# Fitting a minibinder to the kinase RsbW

The binder covers a mostly helical surface of RsbW, a serine/threonine-protein kinase from Actinomycetes, where a hydrophobic patch lies beside a band of charged side chains. The 87-residue starting design meets this surface with its first and third helices.

Target sequence: MSQIAGEPGSKDFVEVRLPAAGAYLSVLRTATAGLAARLDFTLDEIEDLRIAVDEACAILLQQAVPGSVLSCVFRLVGDSLWVTVSAPTTDGRAPERDTFAWTVLSALAGEVDSTVAEDKAVSISLHKKRGAGPGLS

Starting binder sequence: SNEEKLIQSLVDLYRKIEREARARYPIITKQDIRDVVNENEDEFLSIVKTYAPDMSDKEVEQLKEDFIQFIADVFILEQEGNLQQNQ

Computed backbone of the complex, before any changes:
Amino acid sequence: MSQIAGEPGSKDFVEVRLPAAGAYLSVLRTATAGLAARLDFTLDEIEDLRIAVDEACAILLQQAVPGSVLSCVFRLVGDSLWVTVSAPTTDGRAPERDTFAWTVLSALAGEVDSTVAEDKAVSISLHKKRGAGPGLS
Amino acid sequence: SNEEKLIQSLVDLYRKIEREARARYPIITKQDIRDVVNENEDEFLSIVKTYAPDMSDKEVEQLKEDFIQFIADVFILEQEGNLQQNQ
Repeated sequence: MSQIAGEPGSKDFVEVRLPAAGAYLSVLRTATAGLAARLDFTLDEIEDLRIAVDEACAILLQQAVPGSVLSCVFRLVGDSLWVTVSAPTTDGRAPERDTFAWTVLSALAGEVDSTVAEDKAVSISLHKKRGAGPGLS
Repeated sequence: SNEEKLIQSLVDLYRKIEREARARYPIITKQDIRDVVNENEDEFLSIVKTYAPDMSDKEVEQLKEDFIQFIADVFILEQEGNLQQNQ
């Protein structure tokens, strides 16, 4: 059982549920690009967010229960897109934050966090604000 | 910060590596990613020298391996799912 902790309670949201398998990542890429474009993100910002979503999903899929469902919730709030990916996991272990992958996630998104539910579902939450790139301006 | 610039420059290089690998290989392996990264090693090293000049040779080698693994993880997961469905 996952909760979207720390995200705004927005009525403007999309939830995508997919088998927890790498074959379905392209669906999330399409959704990410379309929703970011709706918020007028630049092509570079859309690509950064796509990479972040890809990597967040890759982290979760390494520990996801085989045959389970990956859930991705997109919330549109003002100039911001909040993305929470979640999957049931076998061990309920939070993603390691001292890795290259986590460093890249943090640089590409404005805020990155993870939570572990009592039922061992793990969530990674990403936040990207239009025009507010996290590093190089 | 130099760390932010290092990571953003590596992400820019990642986009280039991804584009080159997809153009060259219908099925992408970790070794294929390593080969394309090695063809771009001068750019990788220039980024590191610019933004992390105090990094030891061993640390640079580890960063390169982490970078290769970072790129490869998504391709491998996506392609393993597709191959299983095609069996």

Every structure and binding effect here is computed rather than measured. Each variant is made from the best design so far, called the parent, and compared with it.

## 1. Positions 8, 11, 14 and 67

How would binding shift if the binder took on Gln8Trp, Val11Leu, Tyr14Leu and Phe67Val?

It is predicted to weaken. Trp8 reaches the target's loop from Pro134 to Leu136, and Leu11 adds target Ala107, but Leu14 gives up the tyrosine's packing against target Ile51. Val67 still meets target Phe100, while the binder's Leu10 leaves it. Shrinking two aromatic residues may cost more than the new contacts repay, though no single change can be blamed.

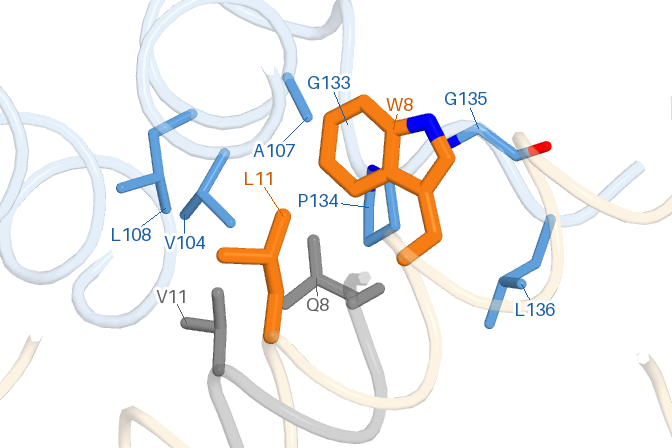
Gln8Trp and Val11Leu, with old side chains in gray, new ones in orange, and target residues including Ala107, Leu108 and Pro134 in blue. Only one of the repeated predictions is pictured each time, with dashes for its possible hydrogen bonds; a bond that most other predictions lack is treated as absent in the text.

## 2. Position 78

What happens to affinity when Glu78Ser is introduced into the binder?

Predicted affinity falls. Glu78, on the third helix, forms a salt bridge with target Arg29, whereas the short, neutral serine only grazes Arg29 and Gly22. The binder's Gln85 also loses its hydrogen bond to target Tyr24. The missing charge pair is the likeliest cause.

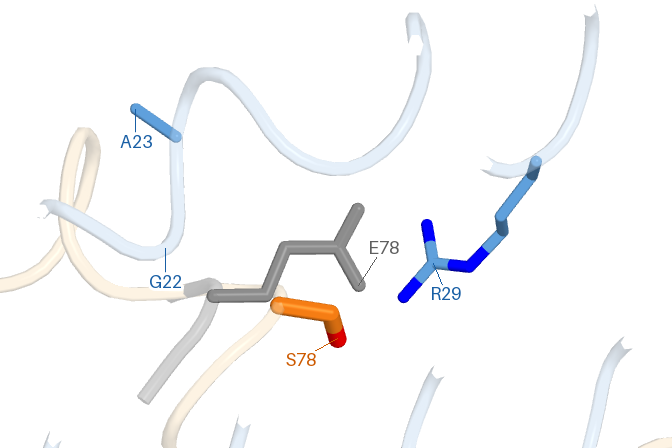
Glu78Ser beside target Gly22, Ala23 and Arg29.

## 3. Positions 10, 18, 70 and 78

Would I regret ordering a variant with Leu10Tyr, Glu18Lys, Phe70Arg and Glu78Arg?

Probably; predicted binding gets far worse. The variant cannot be placed reliably on the target, so its contacts are unknown. In the parent, Glu18 and Glu78 pair with target Arg50 and Arg29, while Leu10 and Phe70 rest on target Phe100. Reversing both charges and putting arginine into a largely hydrophobic site could each do harm.

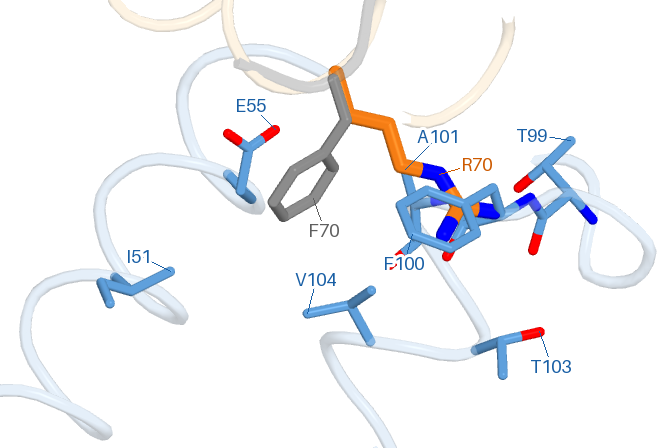
Phe70Arg, with the variant overlaid on the parent's pose, near target Ile51, Glu55, Phe100 and Val104.

## 4. Position 70

Would the binder bind better or worse after Phe70Leu?

Better, by prediction, and this variant becomes the parent. On the third helix, leucine keeps the ring's contacts with target Glu55, Phe100, Ala101 and Val104 but lets go of Ile51. The binder's Tyr14 gains a hydrogen bond to Glu55, although its Gln85 loses the one to target Tyr24. The smaller side chain may leave room for tyrosine and glutamate to meet while still covering the hydrophobic patch.

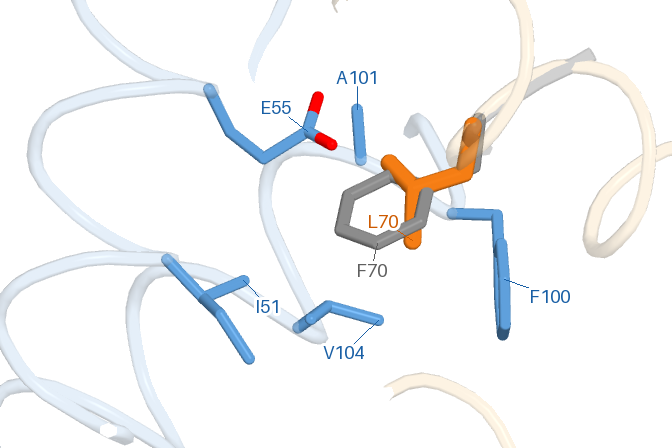
Phe70Leu among target Ile51, Glu55, Phe100, Ala101 and Val104.

## 5. Position 14

How would binding shift if the binder took on Tyr14Leu alone?

It is expected to weaken greatly. Tyr14, on the first helix, lies against target Ile51 and hydrogen-bonds to Glu55, while leucine holds no lasting contact. The binder's Arg15 also loses its links to target Asp44. Tyrosine seems to suit this border between nonpolar and charged surface because it offers both a ring and a hydroxyl.

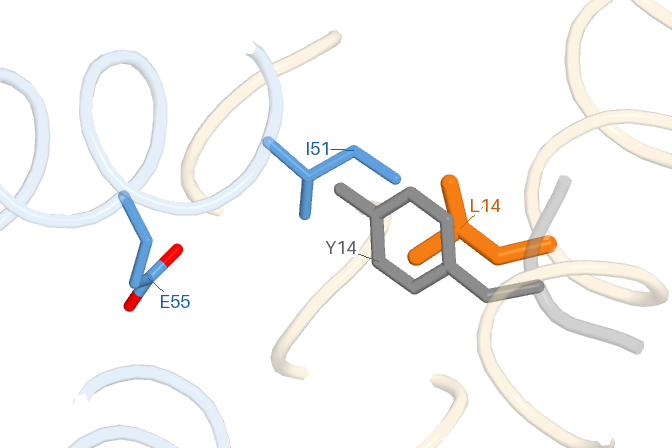
Tyr14Leu beside target Ile51 and Glu55.

## 6. Positions 14, 22, 70 and 78

What happens to affinity when Tyr14Leu, Arg22Pro, Leu70Phe and Glu78Gln arrive together?

Computed affinity falls. Leu14 touches target Ile51 but cannot hydrogen-bond to Glu55, and Phe70 regains Ile51. Gln78 trades the salt bridge with target Arg29 for simple packing and a hydrogen bond to target Asp54. Pro22 removes a positive charge near Arg29, though proline tends to disrupt helices. The lost polar links may matter, but these effects cannot be separated.

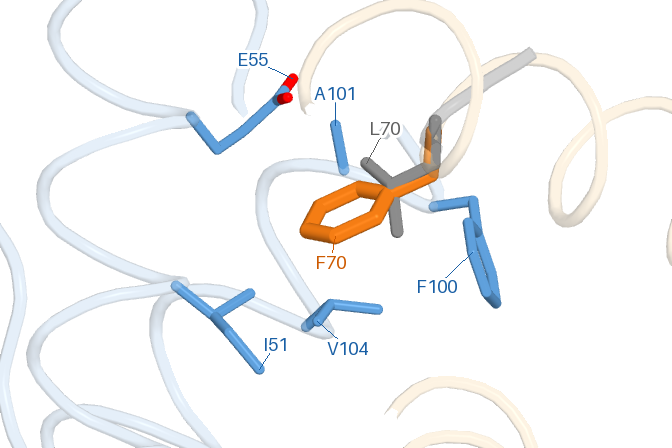
Leu70Phe with target Ile51, Glu55, Phe100, Ala101 and Val104.

## 7. Position 82

Is Asn82Val something I'd regret ordering, binding-wise?

Not really; predicted binding is about the same, and the parent stays. Asn82, late in the third helix, touches target Ala23, while valine finds no steady partner. That contact appears to contribute little.

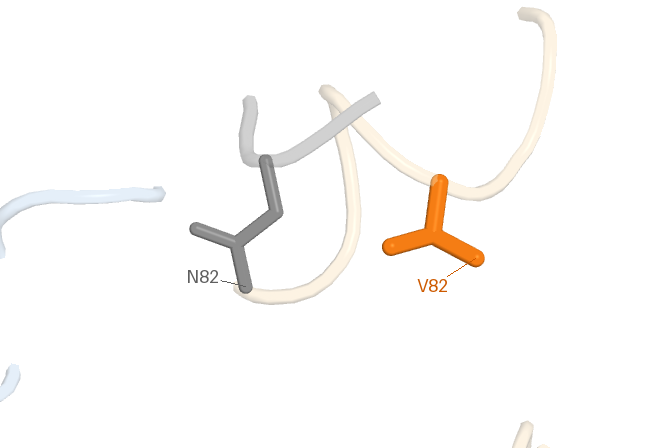
Asn82Val, with the parent overlaid on the variant's pose and no target residue near enough to draw.

## 8. Position 78

Would the binder bind better or worse after Glu78Ser, now that it carries Leu70?

Far worse, according to the prediction. The salt bridge to target Arg29 disappears, and serine merely brushes target Gly22 and Ala23. A loss in two different parents strengthens the case for a long, acidic side chain here.

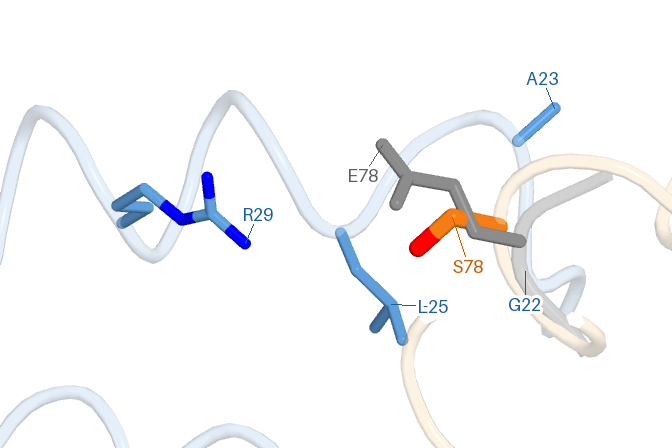
Glu78Ser near target Gly22, Ala23, Leu25 and Arg29.

## 9. Positions 4, 8 and 77

How would binding shift with Glu4Leu, Gln8Leu and Leu77Glu?

It is predicted to strengthen, and all three changes carry forward. The parent's Glu4 and Gln8, early in the first helix, have no stable hold on the target. Both leucines reach target Pro134, and Leu4 also meets Ala107. Glu77 keeps target Ala58 and Leu61 but loses Gly22, and the binder's Ile7 gains target Phe100. Wider hydrophobic coverage is a plausible explanation, though the credit belongs to the group.

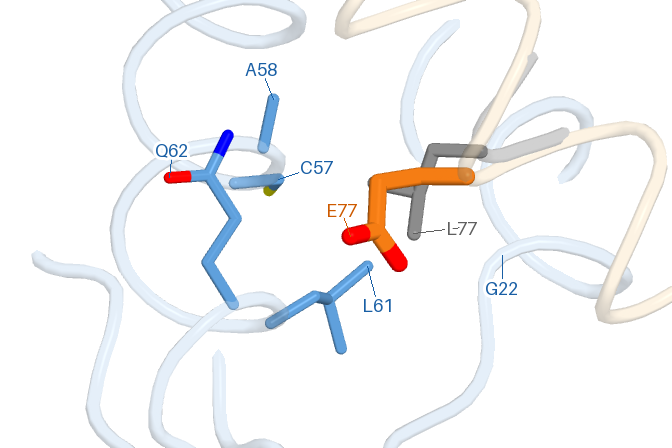
Leu77Glu near target Gly22, Ala58, Leu61 and Gln62.

## 10. Positions 3, 9, 18 and 70

What happens to affinity when Glu3Ala, Ser9Lys, Glu18Met and Leu70Phe are introduced?

Modelled affinity falls sharply. Positions 3 and 9 make no consistent target contact before or after. Met18 forfeits the salt bridge to target Arg50, though it also removes an acid near target Asp54. Phe70 adds target Ile51, but the binder's Tyr14 loses its bond to Glu55, and its Leu4 and Ile7 slip off target Ala107. The changes at 18 and 70 are the natural suspects.

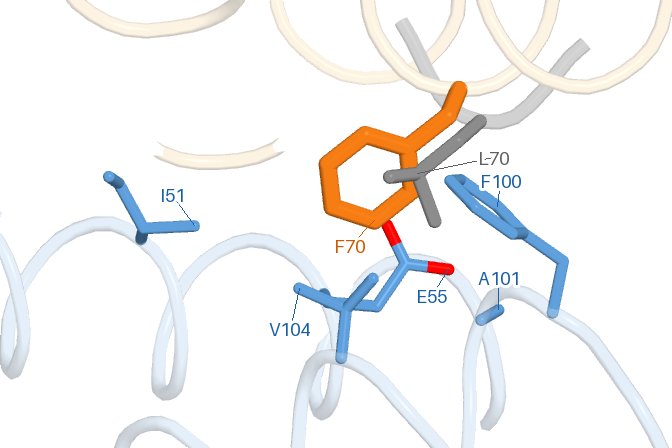
Leu70Phe amid target Ile51, Glu55, Phe100, Ala101 and Val104.

## 11. Positions 15, 17, 73 and 77

Would I regret ordering Arg15Lys, Ile17Val, Asp73Thr and Glu77Leu together?

No, predicted binding improves, and this becomes the parent. Lys15 keeps arginine's salt bridge to target Asp48 and its packing against Glu47 and Ile51, while position 17 stays off the interface. Thr73 gives up a hydrogen bond to target Gln62, Leu77 rests on target Ala58, and the binder's Leu8 gains Ala107. These contacts do not clearly explain the gain. Removing two negative charges from a helix facing target Asp54 and Glu55 may help.

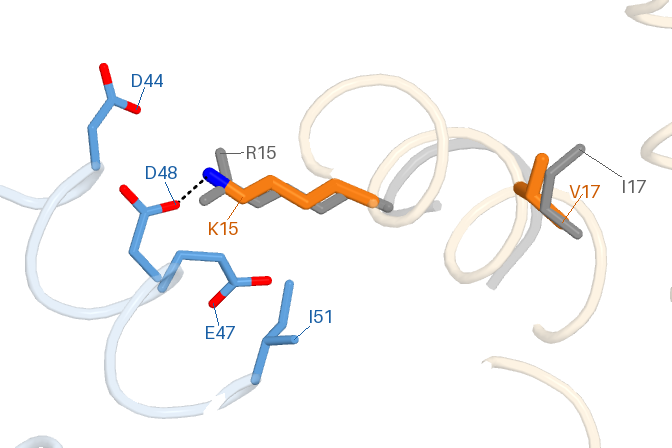
Arg15Lys and Ile17Val with target Asp44, Glu47, Asp48 and Ile51.

## 12. Position 66

Would the binder bind better or worse after Asp66Ile?

Far worse, the prediction says. Asp66, on the third helix, lies against target Phe100, so a hydrophobic replacement might look attractive. Yet the variant has no dependable bound arrangement, leaving no contacts to explain the loss. Aspartate may serve a polar role at the patch's edge, or branched isoleucine may fit poorly.

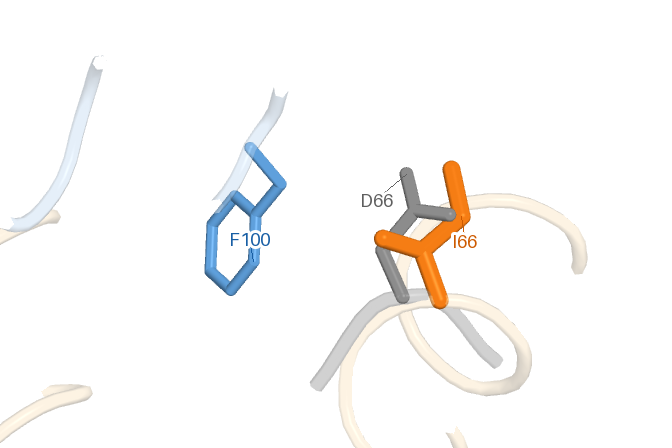
Asp66Ile beside target Phe100, with the variant overlaid on the parent's pose.

## 13. Position 4

How would binding shift if the binder took on Leu4Glu?

It is expected to stay about level, and the parent keeps Leu4. Leucine touches target Ala107, Gly135 and Ser137, and glutamate holds none of them. These contacts look dispensable, which suggests that the gain in variant 9 may not depend on Leu4.

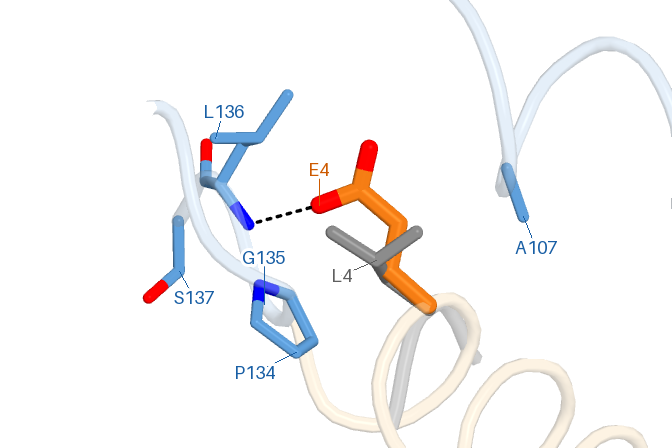
Leu4Glu near target Ala107 and the loop from Pro134 to Ser137.

## 14. Position 22

What happens to affinity when Arg22Lys is introduced?

Predicted affinity holds steady, and the change is not kept. Arg22, on the first helix, sits near the equally positive target Arg29. Lysine stays clear of the target, and the binder's Glu78 picks up target Gly22. The apparent repulsion probably costs little.

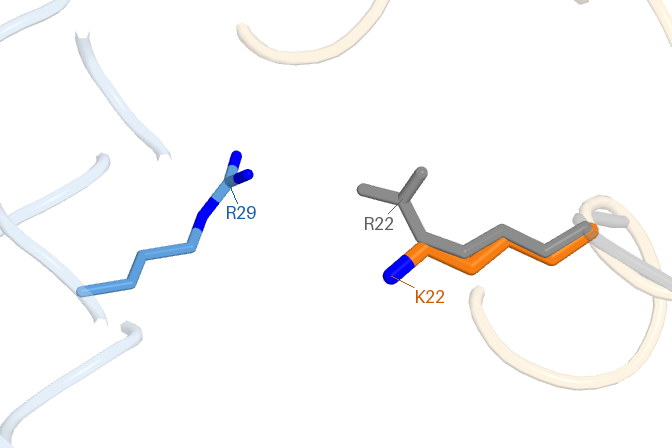
Arg22Lys beside target Arg29.

## 15. Position 70

Is Leu70Phe on its own something I'd regret ordering?

Probably; computed binding gets worse. Both side chains touch target Glu55, Phe100, Ala101 and Val104, but their neighbours differ. With phenylalanine, the binder's Tyr14 loses its hydrogen bond to Glu55 and its Ile7 leaves Phe100. This mirrors variant 4 and suggests that the bulkier ring disturbs the seating of the first helix.

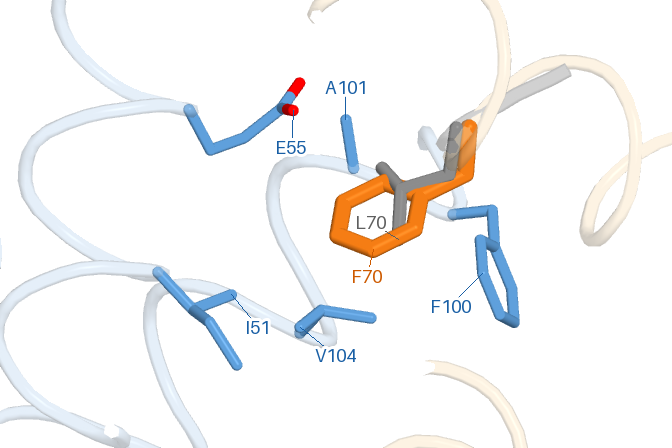
Leu70Phe next to target Ile51, Glu55, Phe100, Ala101 and Val104.

## 16. Position 74

Would the binder bind better or worse after Val74Leu?

Worse, by prediction, so the parent stays. Either residue on the third helix rests against target Asp54, and the contacts do not explain the difference. The space may simply suit the shorter side chain.

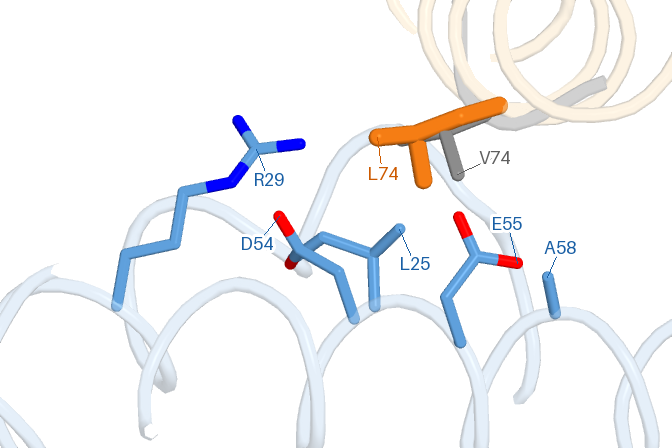
Val74Leu near target Leu25, Arg29, Asp54, Glu55 and Ala58.

## What RsbW wants from a binder

The best design is variant 11, predicted to bind far better than the start, with a confidently modelled interface. It carries Glu4Leu, Gln8Leu, Arg15Lys, Ile17Val, Phe70Leu and Asp73Thr.

Final binder sequence: SNELKLILSLVDLYKKVEREARARYPIITKQDIRDVVNENEDEFLSIVKTYAPDMSDKEVEQLKEDFIQLIATVFILEQEGNLQQNQ

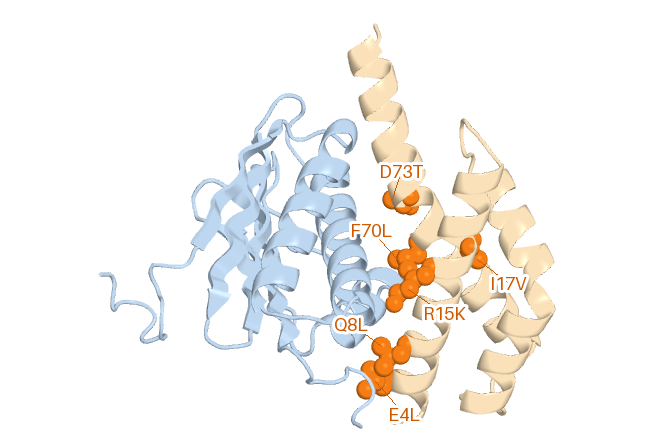
The final complex, with the target pale blue, the binder pale orange, and side chains that differ from the start as orange spheres.

The predictions favor hydrophobic cover over target Phe100, Val104, Ala107 and Leu108, supplied by the binder's Ile7, Leu8, Val11, Leu63, Phe67 and Leu70. Fit seems to matter more than bulk: leucine outdoes phenylalanine at 70, apparently by letting Tyr14 hydrogen-bond to target Glu55 while lying against Ile51.

Beside that patch, they favor complementary charges. The binder's Glu78, paired with target Arg29, has the most direct support. Its Glu18 pairs with target Arg50 and its Lys15 with target Asp48, though neither is tested alone. Binder positions 4, 22 and 82 tolerate the single changes tried.

The predictions argue against replacing Tyr14 with leucine, Glu78 with serine or Asp66 with isoleucine, and against enlarging Leu70 to phenylalanine or Val74 to leucine.